# An antibody Fv against a HigA family antidote protein

The starting design was an antibody Fv modelled against a HigA family addiction module antidote protein from Synechococcales, possibly a single domain of it. All structures and binding effects described here were inferred by computation, and none was observed experimentally.

Target: MKTPELRDPATPGEGLDEEFLKPLGISAYKLCSETGLGQTQVGEIIKGRRRIADETDAALCKYLGLSRAYWRRMQISYDQRKKARKLRAIEDNIIPCAGPNLRKTKHELVGC

Starting design: VH: EVQLLESGGGLVQPGGSLRLSCAASGFTFSILLASWVRQAPGKGLEWVSAIDIVLGDTYYADSVKGRFTISRDNSKNTLYLQMNSLRAEDTAVYYCAKGKRLKYYWGQGTLVTVSS VL: DIQMTQSPSSLSASVGDRVTITCRASQSNKLLLNWYQQKPGKAPKLLIYAASNLKSGVPSRFSGSGSGTDFTLTISSLQPEDFATYYCQQSILTSPSTFGQGTKVEIK

Numbering is sequential along each chain. H: and L: mark the binder's heavy and light chains, and unprefixed residues belong to the target.

The Fv spanned two helical stretches. On one, H:Arg101 formed a salt bridge with Glu18 and a backbone hydrogen bond to Glu19, while H:Leu102 lay against Pro23 and Leu24. On the other, CDR-H2 covered Tyr70, Arg73 and Met74. H:Ile31 bridged both stretches, and CDR-L3 reached Phe20, Leu66 and Tyr70. Each mutant was made from, and compared with, the best design so far, called the current lead.

## The heavy-chain loops and CDR-L1

The first swap, H:D57Y, replaced the CDR-H2 aspartate that paired with Arg73. This mutant was predicted to bind worse and could not be placed reliably on the target. Losing the charge partner for Arg73 was a plausible cause, as was the added bulk.

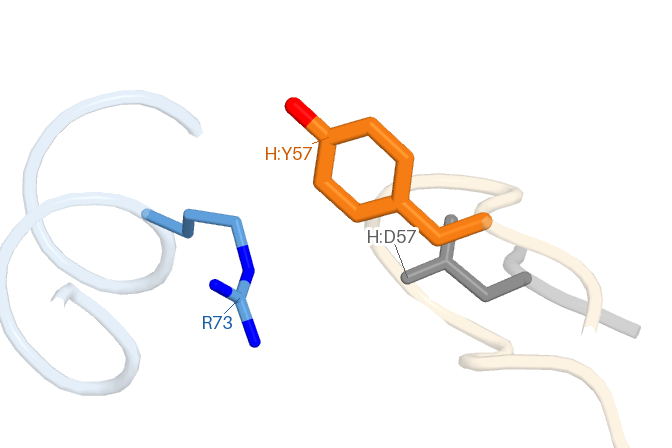
H:D57Y beside target Arg73, with the old side chain gray, the new one orange and target residues blue. The close-ups each come from a single predicted structure, whose polar contacts are dashed; a bond that most other predictions lack is treated as absent in the text.

H:L102M changed the CDR-H3 leucine resting on Pro23 and Leu24. Against the current lead, it ranked about equally for predicted binding. Methionine kept only Pro23, and L:Leu93 left Leu66, suggesting some latitude in how this hydrophobic patch was covered.

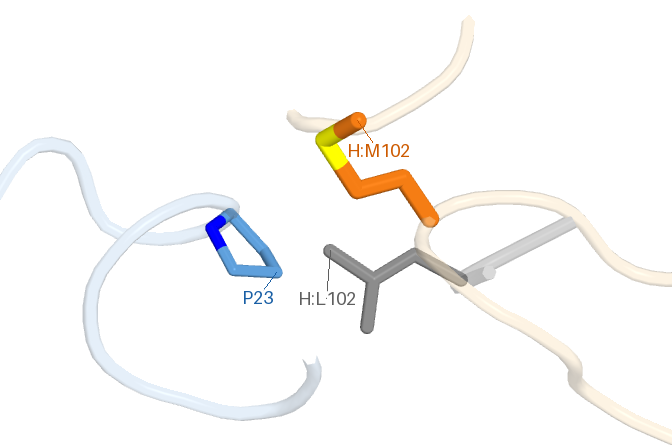
H:L102M near Pro23, with the old binder superimposed on the new pose.

H:G99L added a side chain at a CDR-H3 position with no persistent target contact. The swap was predicted to be beneficial and was carried forward. Leucine made no persistent contact either, but the pose shifted and H:Ile31 left Tyr70. The contacts did not explain the gain, although replacing a flexible glycine may have steadied the loop.

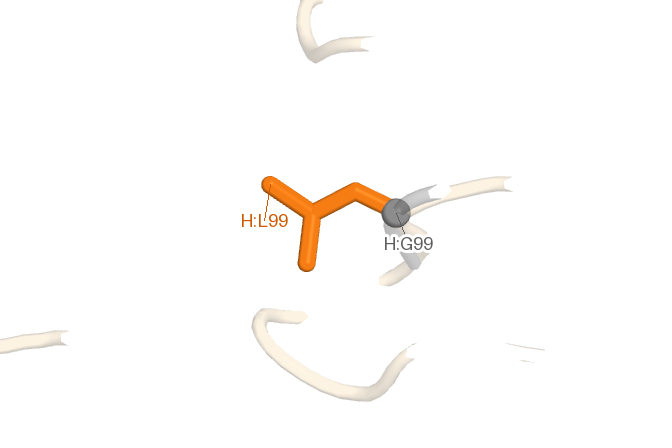
H:G99L, with no target residue close enough to draw.

L:L31D placed a charge on a CDR-L1 residue that had no lasting hold on the target. Predicted affinity was essentially neither gained nor lost. Aspartate also found no partner, so there was probably little to disturb.

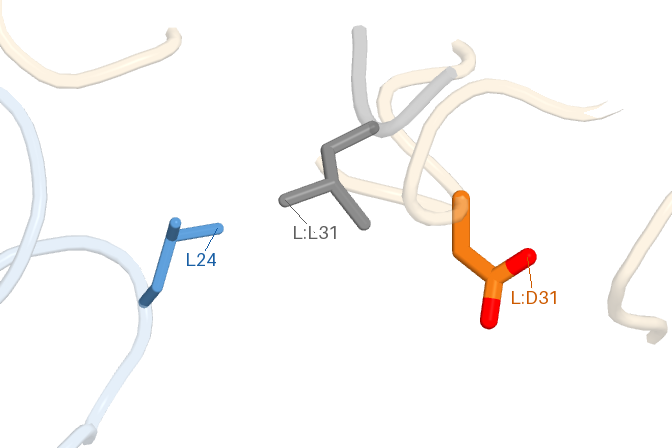
L:L31D near Leu24.

H:R101N shortened the arginine that, in the current lead, touched Pro23 and bonded through the backbone to Glu19. Modelled affinity held steady. The pose shifted, but asparagine preserved the Glu19 bond and added one to the Glu18 backbone, perhaps offsetting the lost Pro23 contact.

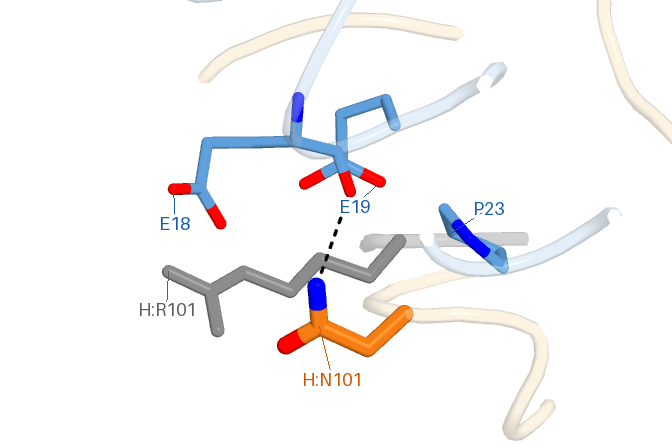
H:R101N with Glu18, Glu19 and Pro23.

## CDR-H2 and nearby light-chain positions

H:L55I altered the leucine lying across Tyr70, Arg73 and Met74, and came with L:Y49F at a framework tyrosine that grazed Pro23. The double mutant was predicted to bind worse. Isoleucine lost Met74, while phenylalanine settled on Pro23 and L:Leu31 reached Leu64. The loss of Met74 was the likelier cause, though this pair could not establish it.

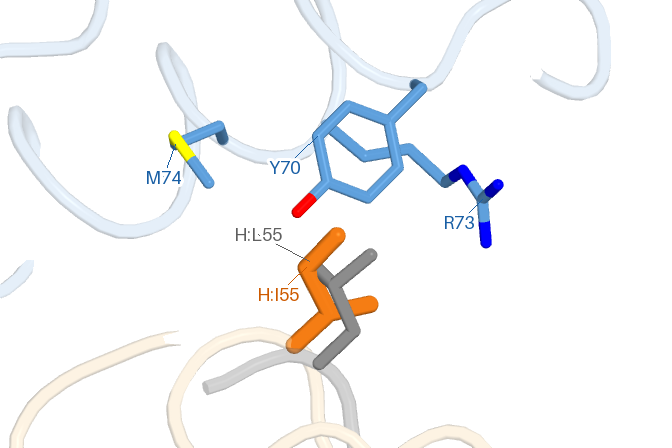
H:L55I with Tyr70, Arg73 and Met74.

H:L55Y changed the same leucine, together with L:K30H at a lysine lacking regular target contact. The mutant ranked far below the current lead for predicted binding and yielded no dependable pose. Tyrosine may have fitted poorly against the helix, but its effect was not separated from that of the histidine.

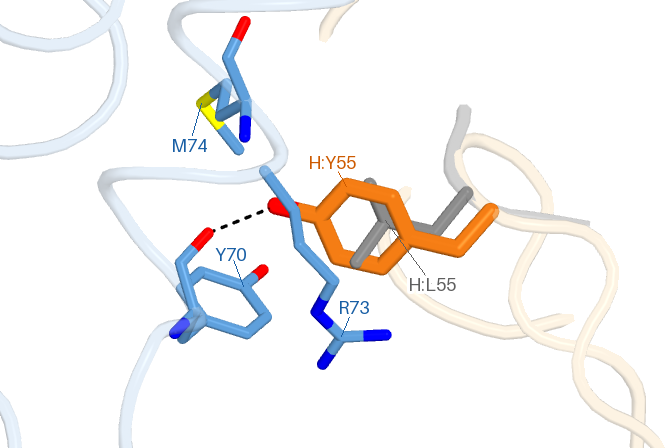
H:L55Y with Tyr70, Arg73 and Met74.

H:D52V and H:V54L replaced an aspartate that brushed Tyr70 and a valine that rested on Met74. For predicted binding, the pair was neutral. H:Val52 remained peripheral, whereas H:Leu54 extended from Met74 to Ser77, Tyr78 and Arg81. Elsewhere, H:Phe29 bonded to Asp8, H:Lys100 bonded to the Arg7 backbone and L:Leu93 met Tyr70. A wider footprint thus brought no evident advantage.

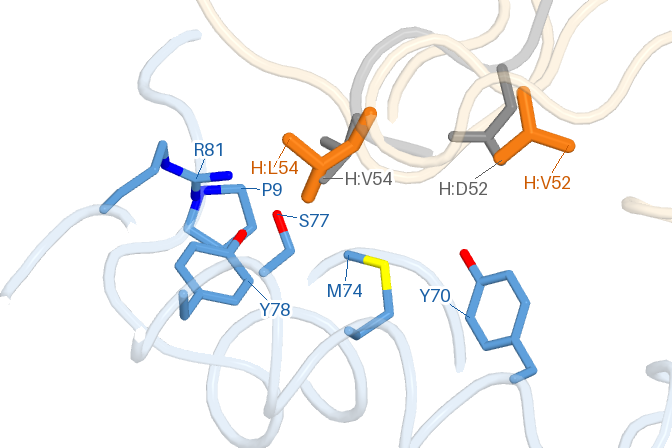
H:V54L and H:D52V with Pro9, Tyr70, Met74, Ser77, Tyr78 and Arg81.

## CDR-L1 and CDR-H3

L:L32Y enlarged a CDR-L1 leucine that did not consistently reach the target. Predicted affinity was gained, and this mutant became the current lead. Tyrosine lay against Leu64 and hydrogen-bonded to its backbone, while H:Lys100 bonded to the Arg7 backbone. A ring tipped with a hydroxyl probably suited a site offering both a nonpolar side chain and an accessible main chain.

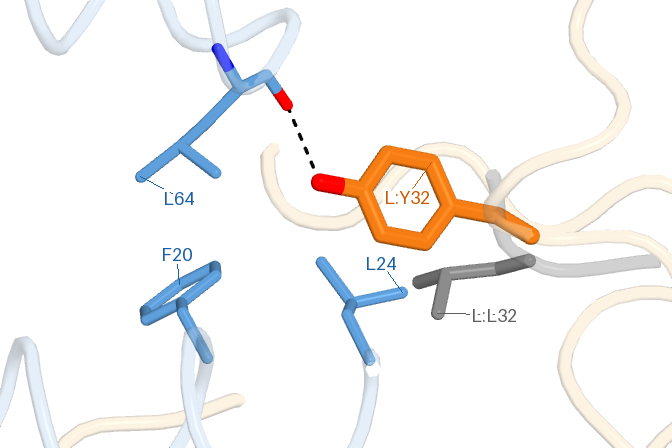
L:L32Y with Phe20, Leu24 and Leu64.

H:R101N was tried again in this background, where arginine touched Glu18 and Pro23, formed a salt bridge with Glu18 and kept its backbone bond to Glu19. Computed affinity stayed about level. Asparagine exchanged the salt bridge for a bond to the Glu18 backbone and retained Glu19 and Pro23, while contacts with Leu6 and Arg7 lapsed elsewhere. Positive charge therefore appeared dispensable at this position.

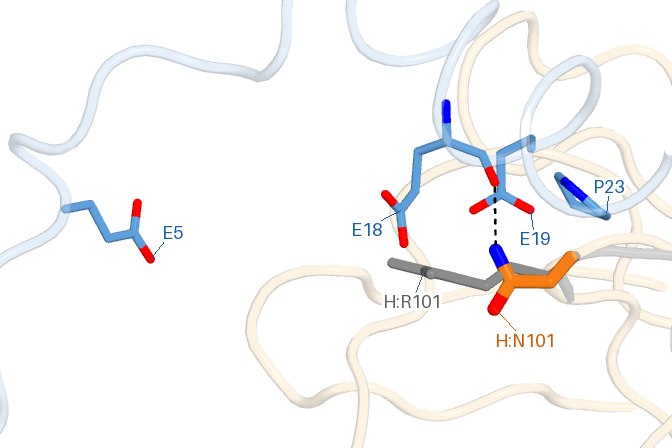
H:R101N with Glu5, Glu18, Glu19 and Pro23.

H:Y104I replaced a CDR-H3 tyrosine with no stable target contact. The mutant was expected to bind worse. Isoleucine likewise stayed clear, although H:Thr28 gained a bond to Asp8 and L:Thr94 met Ser67. These contacts did not account for the decline; the ring may have supported the binder's own structure.

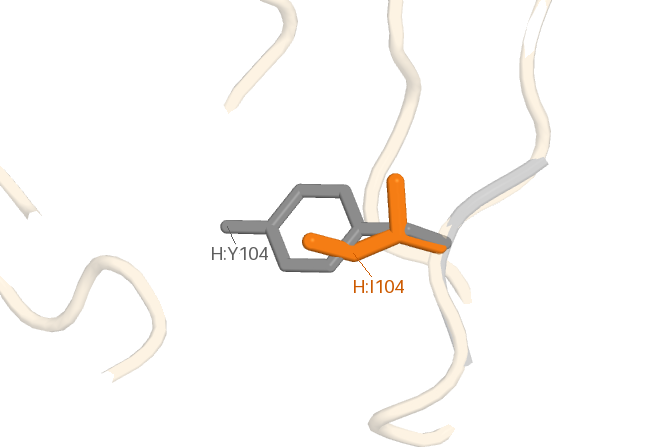
H:Y104I, with no target residue within drawing range.

## CDR-H1, CDR-H2 and CDR-L2

H:I31K and H:V54H changed the isoleucine then touching Pro9, Gly15, Glu19 and Met74, and the valine on Met74. The pair ranked below the current lead for predicted binding. Lysine held none of those contacts, whereas histidine kept Met74 and bonded to Arg81. H:Arg101 pressed against Glu19, and the Leu6 and Arg7 contacts disappeared. Polar groups may have been unwelcome near Met74, but neither swap was isolated.

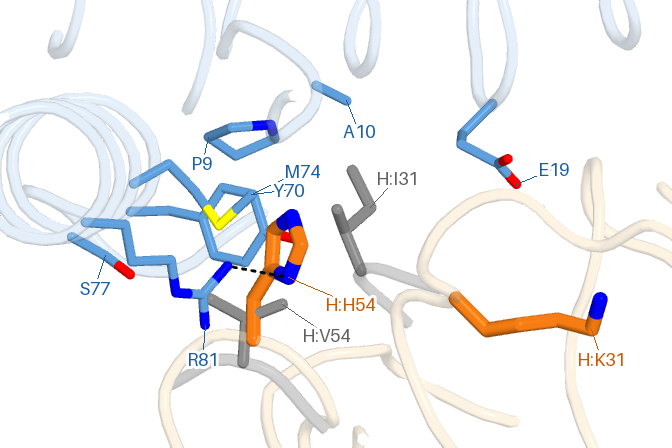
H:V54H and H:I31K with Pro9, Ala10, Glu19, Tyr70, Met74, Ser77 and Arg81.

H:L55I was then made alone, at the leucine spanning Tyr70, Arg73 and Met74. It was predicted to be detrimental. Isoleucine again missed Met74, and since the two residues are isomers, the position of the branch probably mattered.

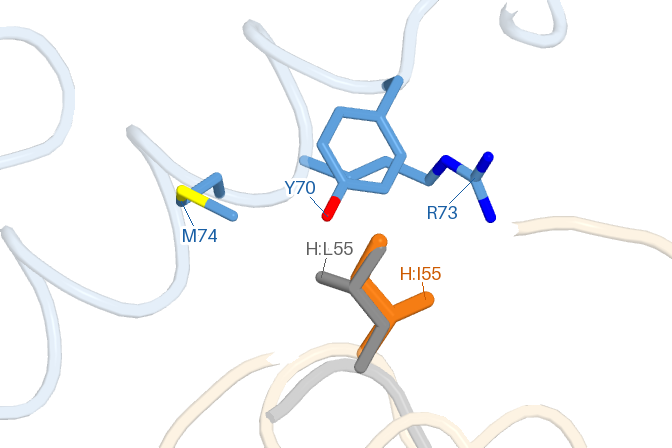
The single swap H:L55I with Tyr70, Arg73 and Met74.

L:Y49V and L:A50W replaced residues that lightly touched Pro23 and Leu24, respectively. Predicted affinity was lost. Valine withdrew from the target, and tryptophan took up Leu24 as L:Leu31 relinquished it. H:Arg101 gained a bond to the Glu18 backbone, while H:Phe27 left Leu6 and H:Lys100 lost its Arg7 bond. Tryptophan may merely have displaced a useful neighbour, though the valine could also have been responsible.

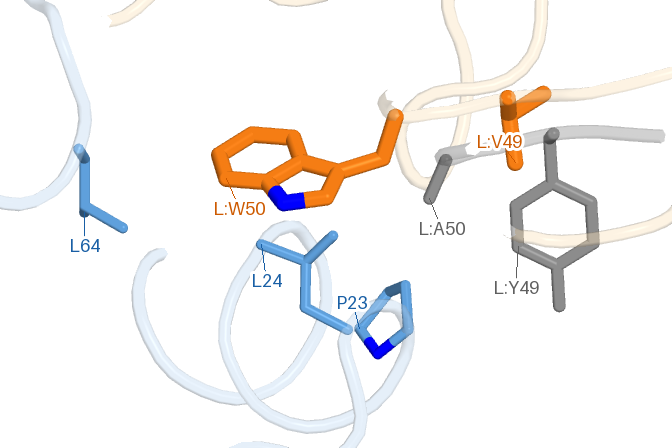
L:A50W and L:Y49V with Pro23, Leu24 and Leu64.

H:I31P and L:N53K changed the isoleucine on Pro9, Gly15, Glu19 and Met74, and an asparagine bonded to the Pro23 backbone. Modelled affinity went up, and both swaps were retained. Proline made no lasting contact, and the heavy chain's contacts with Leu6 and the Arg7 backbone lapsed. Lysine lay along Pro23 and Leu24 and bonded to the Leu24 backbone. Its long aliphatic stem and terminal amine plausibly suited this helix end, but proline might also have helped by stiffening CDR-H1.

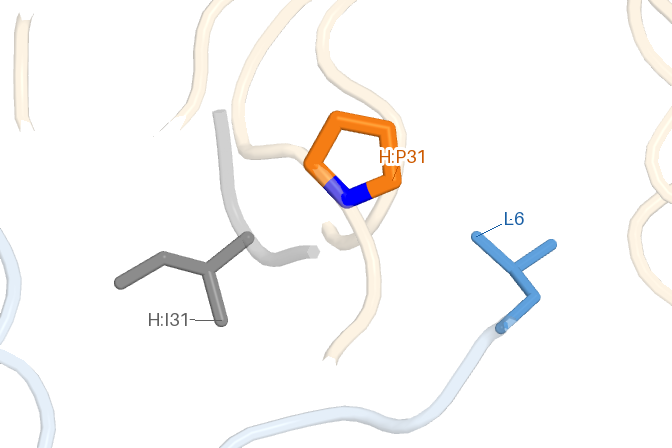
H:I31P near Leu6, with the old binder superimposed on the new pose.

H:L55F put a ring in place of the leucine on Tyr70, Arg73 and Met74. The mutant was predicted to bind far worse. Phenylalanine kept all those partners, and H:Val54 gained a backbone bond to Ser77, but L:Thr94 lost its bond to the Ser67 backbone. The contacts alone hardly explained so large a decline. Taken with the isoleucine and tyrosine results, it suggested a site closely matched to leucine's shape.

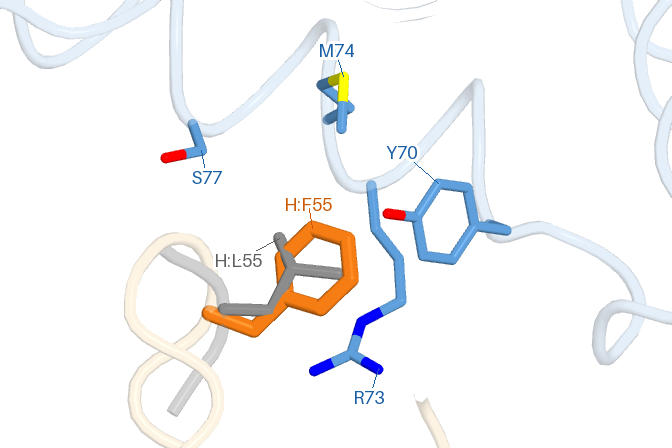
H:L55F with Tyr70, Arg73, Met74 and Ser77.

## The interface as a whole

The best design combined H:G99L, L:L32Y, H:I31P and L:N53K. It ranked far above the starting design for predicted binding, and its interface was modelled with confidence.

Final design: VH: EVQLLESGGGLVQPGGSLRLSCAASGFTFSPLLASWVRQAPGKGLEWVSAIDIVLGDTYYADSVKGRFTISRDNSKNTLYLQMNSLRAEDTAVYYCAKLKRLKYYWGQGTLVTVSS VL: DIQMTQSPSSLSASVGDRVTITCRASQSNKLYLNWYQQKPGKAPKLLIYAASKLKSGVPSRFSGSGSGTDFTLTISSLQPEDFATYYCQQSILTSPSTFGQGTKVEIK

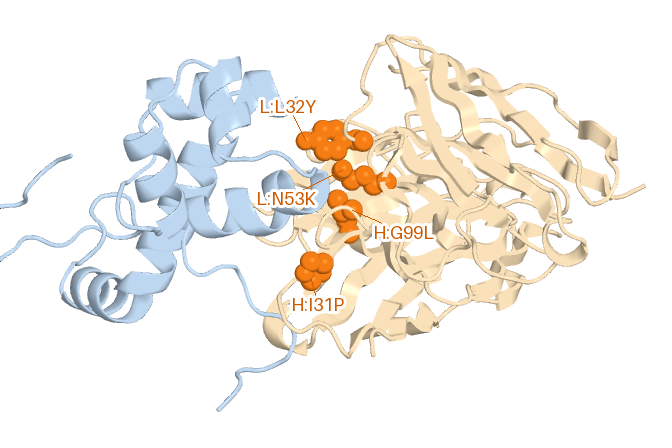
The final complex, with the target pale blue, the binder pale orange and side chains differing from the start as orange spheres.

On the Tyr70–Met74 helix, the predictions favored H:Leu55, flanked by hydrophobic H:Val54 and by acidic H:Asp57 opposite Arg73. Around Leu64 and Leu24, they favored side chains that combined nonpolar contact with a bond to the target backbone, namely L:Tyr32 and L:Lys53, the latter tested only alongside H:Pro31.

The Glu18–Leu24 stretch was more accommodating, accepting arginine or asparagine at H:101 and leucine or methionine at H:102. In the final model, H:Lys100 paired with Glu19, H:Leu32 and L:Leu93 covered Phe20, and L:Thr94 bonded to Ser67, although none of these was varied. Away from direct contact, leucine was preferred to glycine at H:99, and tyrosine to isoleucine at H:104.

The predictions argued against isoleucine or an aromatic ring at H:55, tyrosine at H:57, and the pairs H:I31K with H:V54H and L:Y49V with L:A50W. Additional contacts were not in themselves a reliable sign of better predicted binding.